# Designing a minibinder against a DUF3558 domain-containing protein from Bosea

Target sequence: MRKLMLPVLATILLAASSGRLAAQGADNPTCKLFTQNEAAAYVGASVGNAESGLLPGSSACSWSGEGADNKMSISVFPAGNALQLKNWGFESWEGFRSLPNIGAKAYVARTPVMEIMGKKMGGEWQSGAIVGNDYVAVGLKGPKANADAAVALLKEAIKRRQ

Starting minibinder sequence: NAPLVIIEGDKEFVEAVAKEKAKLFSNTIYILYYDLKDKKLKALHVEIDKDGNITKSEEKEVDDMKKALDEIFEKIEKEQ

A model of the two together, with the target as the first chain:
């Protein structure tokens, strides 16, 4: 059995010592799109301050609650030649829907659950699209997370980035 | 069937992610990662056998995320 999987953005970690001082969100344009209170409303539970991803050439932001159960994330990557791929792989994920009126390759699905070095990852509602030269993806986990909420978040993120 | 992974972490964590992805029977995994110890962007090409053992792990530093993604996507497209 063969499967093709799309990128999974893992924010940080972790157990190996990290330089969290560099993860402040002050200059990250993606972290400026939403407030902590708005993130909490999408998640349906308390979340902490915006935390910037460190991956150069991209812009990512997350708001996390305690444990692995409550999170909002937004990621922006250069799309590059991604429009040329015939098979993106997320069509096999739980609850997959194509969203053709939002943008190229637009979708919503629930990511697979994984445990990596004792850390639970995945199991979030993810929605993404290619918009211009960027791949924009959002993720939601928490009491209010579902496919429609992830789609609403994606639409609002795209709108606010204009 | 040669999935791309984009993550932040050290190489030990990144290879653990590759092994978990290989449970989907992919022999080849391309990883673009930001190494938190070195603070450098790296491209990693991993090959994994049927038993989940890494048989190839080749990395290089990259300085342009878009160029690195384009090169990886071109490799994936050729394999499809």
């Amino acid at each position: 059995m063969r499967k093709l999987m799309l990128p999974v953005l893992a924010t940080i970690l972790l157990a190996a010592s990290s330089g969290r001082l560099a993860a402040q969100g002050a200059d990250n344009p993606t972290c400026k799109l939403f407030t902590q209170n708005e993130a909490a409303a999408y998640v349906g539970a308390s979340v902490g301050n915006a935390e910037s991803g460190l991956l150069p050439g991209s812009s990512a932001c997350s708001w996390s609650g305690e444990g692995a159960d409550n999170k909002m994330s937004i990621s922006v990557f250069p799309a590059g030649n991604a429009l040329q791929l015939k098979n993106w792989g997320f069509e096999s994920w739980e609850g997959f829907r194509s969203l053709p009126n939002i943008g190229a390759k637009a979708y919503v699905a629930r990511t697979p659950v994984m445990e990596i070095m004792g850390k639970k990852m995945g199991g979030e509602w993810q929605s993404g699209a290619i918009v211009g030269n960027d791949y924009v993806a959002v993720g939601l986990k928490g009491p209010k997370a579902n496919a429609d909420a992830a789609v609403a978040l994606l639409k609002e993120a795209i709108k606010r980035r204009q | 069937n040669a999935p791309l992974v984009i993550i932040e972490g050290d190489k030990e964590f990144v290879e653990a992610v590759a092994k978990e992805k290989a449970k989907l029977f992919s022999n080849t995994i391309y990883i673009l990662y930001y190494d938190l110890k070195d603070k450098k962007l790296k491209a990693l090409h991993v090959e994994i056998d049927k038993d989940g053992n890494i048989t190839k792990s080749e990395e290089k530093e990259v300085d342009d995320m878009k160029k690195a993604l384009d090169e990886i996507f071109e490799k994936i497209e050729k394999e499809q």

All structures and binding effects described here are computed predictions, not laboratory measurements.

## Design 1

Changing binder Met65 to Ile is predicted to leave binding about the same, so the starting sequence remains the parent, the best design so far. The shorter, branched side chain keeps target Leu55 and Gly57 and gains Pro78, but loses Pro56, Ser58 and Phe77 as the pose shifts.

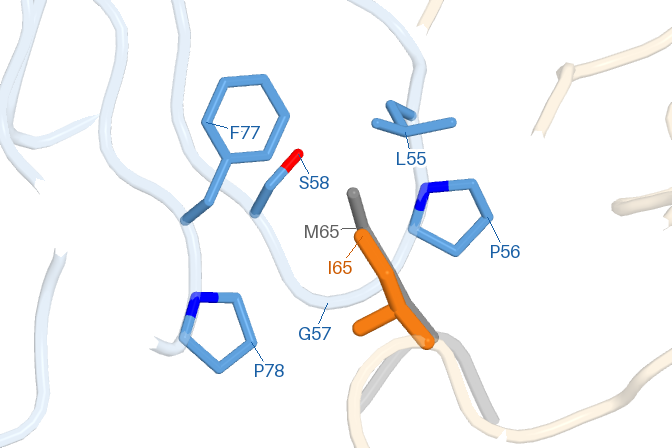
Met65 to Ile near target Leu55 to Ser58, Phe77 and Pro78, with the old side chain gray, the new one orange and target residues blue. Here and below, any dashes link polar atoms that lie close in one sampled model; some don't hold up in repeat predictions, and the text doesn't count them.

## Design 2

Together, Leu4 to Glu, Lys21 to Arg and Met65 to Glu are predicted to weaken binding greatly. No reliable pose emerges. Placing a charge where Met65 meets target Leu55 and Phe77 may be costly, although the other substitutions could contribute.

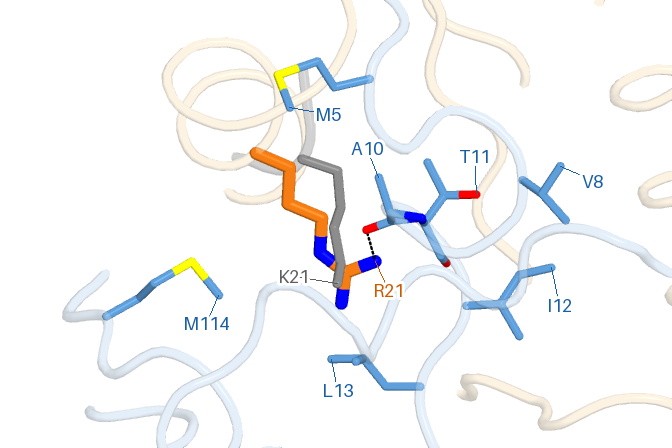
Lys21 to Arg, with target residues including Val8, Thr11 and Met114.

## Design 3

Glu8 to His, Glu12 to Val and Val17 to Met are predicted to weaken binding severely. The model cannot place this binder with confidence. In the parent, Glu8 hydrogen-bonds to the backbone of target Leu54 and Leu55, while Glu12 and Val17 rest against target Met117 and Ile116, respectively. Any of these interactions may be disrupted.

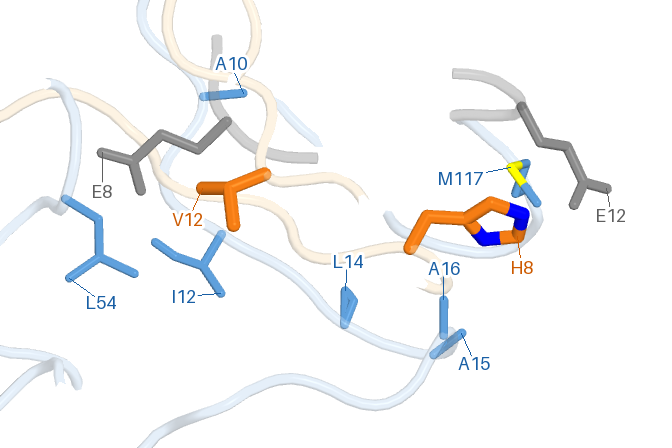
Glu8 to His and Glu12 to Val, overlaid on the parent's pose near target Leu54 and Met117.

## Design 4

Val5 to Ala is predicted to strengthen binding, and this design becomes the parent. In the first strand, Val5 has no consistent target contact, and Ala5 only grazes target Thr11. Elsewhere, binder Glu77 gains target Gln84, while binder Lys21 loosens from target Met114. These small changes do not clearly explain the gain.

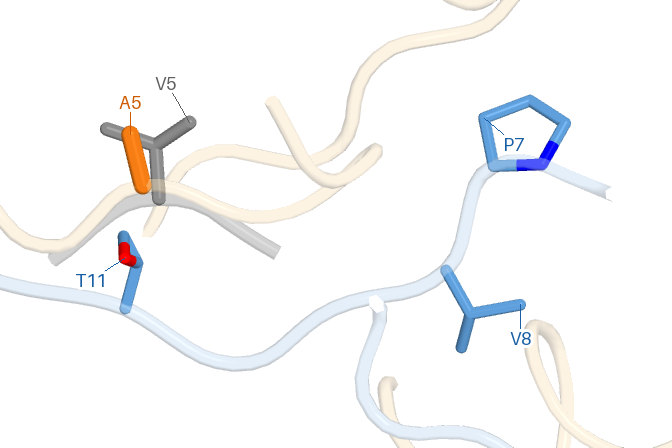
Val5 to Ala beside target Pro7, Val8 and Thr11.

## Design 5

Pro3 to Ser is also predicted to strengthen binding and is carried forward. Proline lies against target Pro7 and Val8, whereas serine merely brushes Leu6 and Pro7. Binder Glu20 gains a hydrogen bond to the target's Glu115 backbone and binder Met65 reaches target Pro78, though the Glu77 contact disappears. Removing the rigid proline may let the binder settle differently.

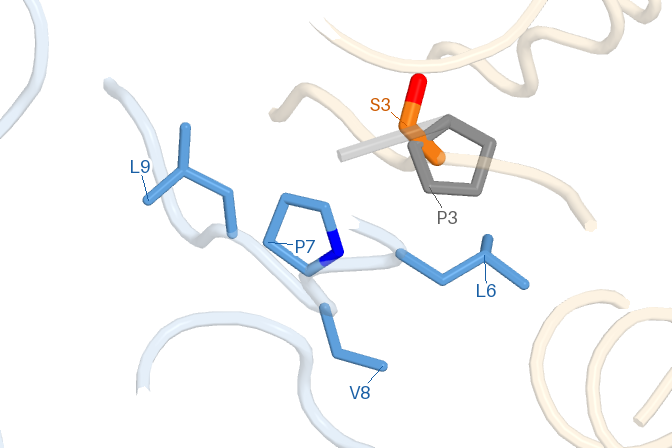
Pro3 to Ser beside target Leu6, Pro7, Val8 and Leu9.

## Design 6

Gln80 to Asn is predicted to weaken binding. The binder's terminal glutamine hydrogen-bonds to the backbone of target Lys86 and Asn87. Asparagine offers the same amide on a shorter side chain, apparently too short to keep those bonds, and only skims target Leu6.

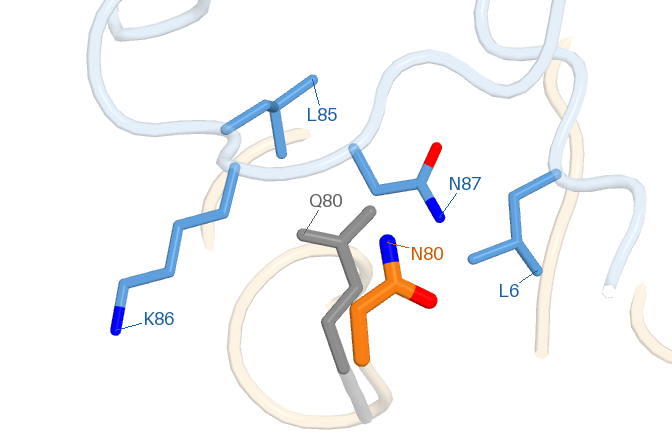
Gln80 to Asn, with target Leu6, Leu85, Lys86 and Asn87.

## Design 7

Replacing Phe73 with Asn is predicted to weaken binding. From the second helix, the phenyl ring covers target Asn81, Ala82 and Leu85. Asparagine touches Asn81 and Gln84 but gives up the nonpolar pair, suggesting that this patch needs a large hydrophobic partner.

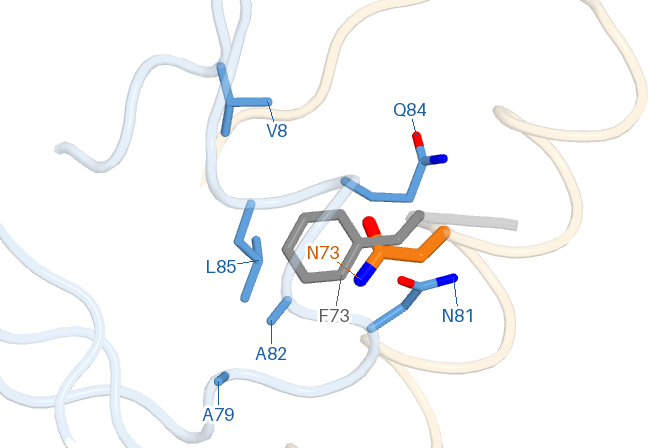
Phe73 to Asn near target Asn81, Ala82, Gln84 and Leu85.

## Design 8

Combining Glu12 to Val, Phe13 to Tyr and Lys21 to Trp is predicted to weaken binding sharply. The binder's placement becomes uncertain. The parent's Phe13 nestles among target Ile116, Met117 and Met121, where an added hydroxyl may fit poorly. However, Val12 also appears in Design 3, so tyrosine cannot be singled out.

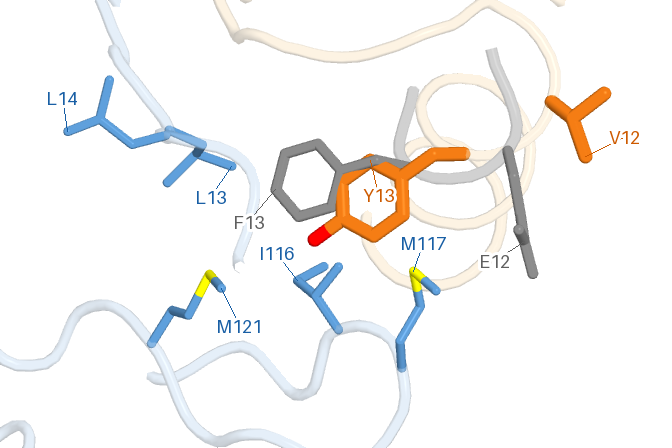
Phe13 to Tyr and Glu12 to Val, overlaid on the parent's pose near target Ile116, Met117 and Met121.

## Design 9

Ser3 to Leu, Ala5 to Ile and Phe25 to Ile are predicted to weaken binding substantially. Leu3 contacts target Thr11, Ile5 grazes target Leu13, and residue 25 trades target Pro112 for Val8. Binder Leu24 also loses target Met114. Added bulk in the first strand and loss of the aromatic ring are both plausible causes.

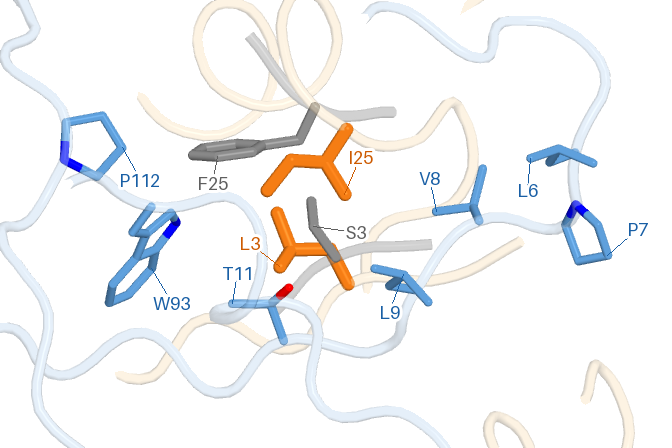
Phe25 to Ile and Ser3 to Leu, with target residues including Val8, Thr11 and Pro112.

## Design 10

Met65 to Phe makes no appreciable difference to predicted binding, and Design 5 remains the parent. The ring keeps methionine's contacts with target Gly57, Ser58, Phe77 and Pro78 and adds Leu55. As with isoleucine, the site seems to tolerate a different hydrophobic shape without rewarding it.

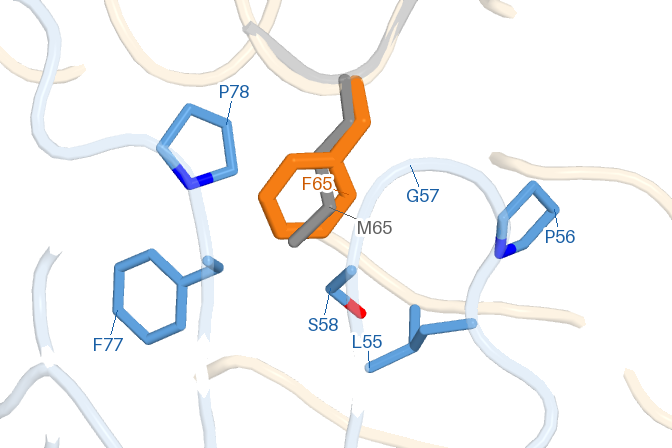
Met65 to Phe among target Leu55 to Ser58, Phe77 and Pro78.

## Design 11

Glu8 to Asp, Ser26 to Asp and Gln80 to Ala are predicted to weaken binding markedly. The pose shifts, and the shorter Asp8 retains the backbone hydrogen bond to target Leu54 but loses the one to Leu55, along with the surrounding packing. Ala80 forfeits glutamine's hydrogen bonds, while residue 26 has no stable contact in either form. Lost reach at positions 8 and 80 is a likely explanation.

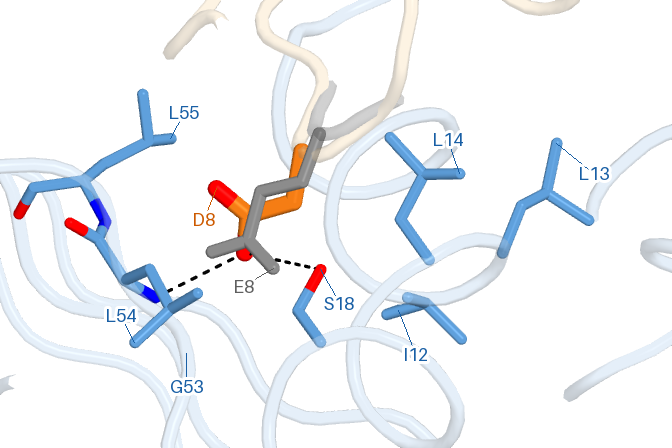
Glu8 to Asp, with target residues including Gly53, Leu54 and Leu55.

## Design 12

With Ala22 to Ser, predicted binding is essentially unchanged, and the parent is kept. Neither side chain at this first-helix position makes lasting contact with the target, which probably explains the indifference.

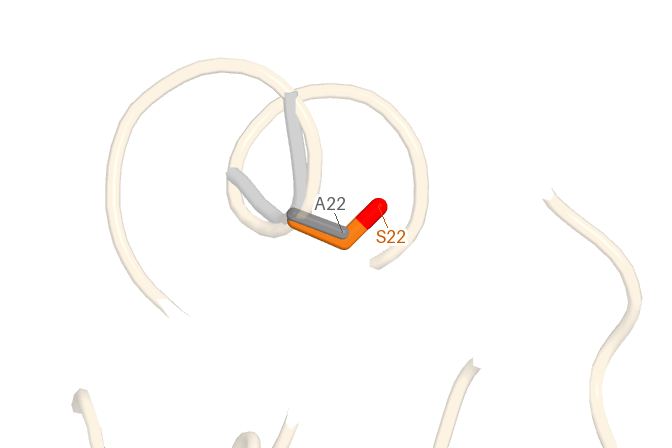
Ala22 to Ser, with no target residue near enough to draw.

## Design 13

Leu24 to Lys, Phe25 to Ser and Tyr34 to Val are predicted to weaken binding. Residue 24 exchanges packing against target Met114 for a hydrogen bond to the target's Val113 backbone. Ser25 loses target Pro112, and Val34 keeps target Leu54 and Leu55 but misses Pro56. Each substitution sacrifices nonpolar contact, so the cost may be shared.

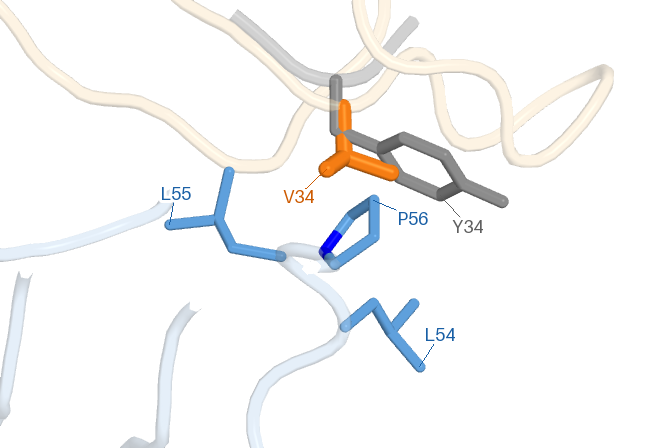
Tyr34 to Val beside target Leu54, Leu55 and Pro56.

## Design 14

On its own, Phe25 to Leu is predicted to weaken binding. Like isoleucine in Design 9, leucine leaves target Pro112 for Val8, and binder Glu20 loses its bond to the target's Glu115 backbone. Hydrophobicity alone seems insufficient here, perhaps because a flat aromatic ring reaches and fits the site better.

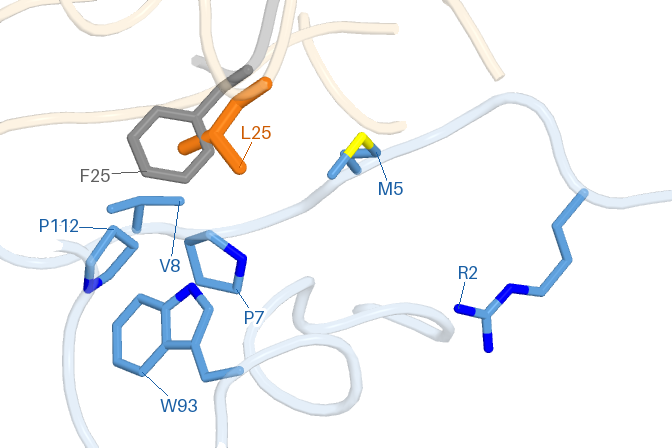
Phe25 to Leu, with target residues including Val8, Trp93 and Pro112.

## Design 15

Ile7 to Ala, Phe25 to Tyr and Met65 to Phe are predicted to strengthen binding, making this design the parent. Ala7 gives up target Leu13 and lightly touches Leu55. Tyr25 remains aromatic but trades packing on target Pro112 for a hydrogen bond to Trp93. Phe65 spreads across target Leu55 to Ser58, Phe77 and Pro78.

Since Phe65 alone is neutral, the gain probably involves Ala7, Tyr25 or the combination. Binder Glu20 again loses its bond to target Glu115, so that bond appears dispensable.

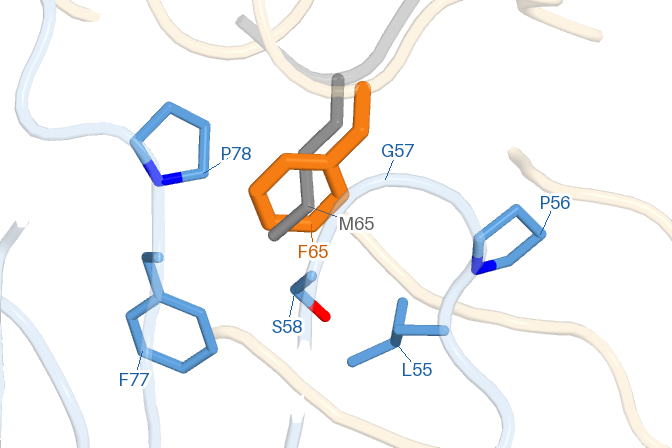
Met65 to Phe against target Leu55 to Ser58, Phe77 and Pro78.

## Design 16

Ala16 to Ser, Glu20 to Lys and Leu36 to Met are predicted to weaken binding greatly. Ser16 retains only a glancing contact with target Ile116 and Met117. Lys20 hydrogen-bonds to the target's Glu115 backbone but loses glutamate's packing along Met114 to Ile116. Met36 contacts target Arg20 and Leu54.

The pose shifts, bringing binder Lys39 near the like-charged target Arg20 and breaking the bond from binder Asp70 to the target's Asn81 backbone. Poorer packing and charge repulsion may both contribute.

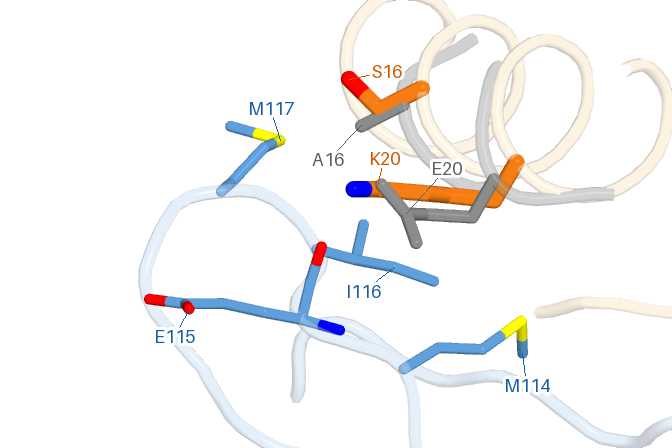
Glu20 to Lys and Ala16 to Ser along target Met114 to Met117.

## The final design

Design 15 is the best overall, with a confidently modelled interface and far stronger predicted binding than the starting sequence. It carries Pro3 to Ser, Val5 to Ala, Ile7 to Ala, Phe25 to Tyr and Met65 to Phe.

Final sequence: NASLAIAEGDKEFVEAVAKEKAKLYSNTIYILYYDLKDKKLKALHVEIDKDGNITKSEEKEVDDFKKALDEIFEKIEKEQ

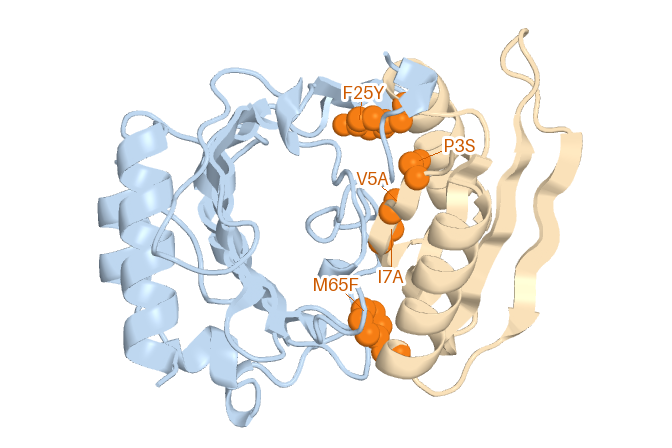
The final complex, with the target pale blue, the binder pale orange and side chains that differ from the start as orange spheres.

## What this target wants from a binder

The predictions favor nonpolar packing anchored by well-placed hydrogen bonds. Along the target's Met114 to Met121 stretch, binder Phe13, Ala16, Val17 and Leu24 supply hydrophobic surface, flanked by Glu12 and Glu20. At the target loop around Leu55, binder Tyr34 provides broad packing and Glu8 reaches the backbone. These positions are altered only in combinations, so their individual requirements remain tentative.

Single substitutions give firmer guidance. The models prefer a large hydrophobic residue at binder position 73, an aromatic ring at 25, glutamine over asparagine at 80, and small residues at 3 and 5. Position 65 accepts Met, Ile or Phe, and tyrosine at 25 can pair with target Trp93.

The predictions argue against shortening side chains that reach the target backbone, putting polar or charged groups on its hydrophobic patches, and bringing positive charge near target Arg20.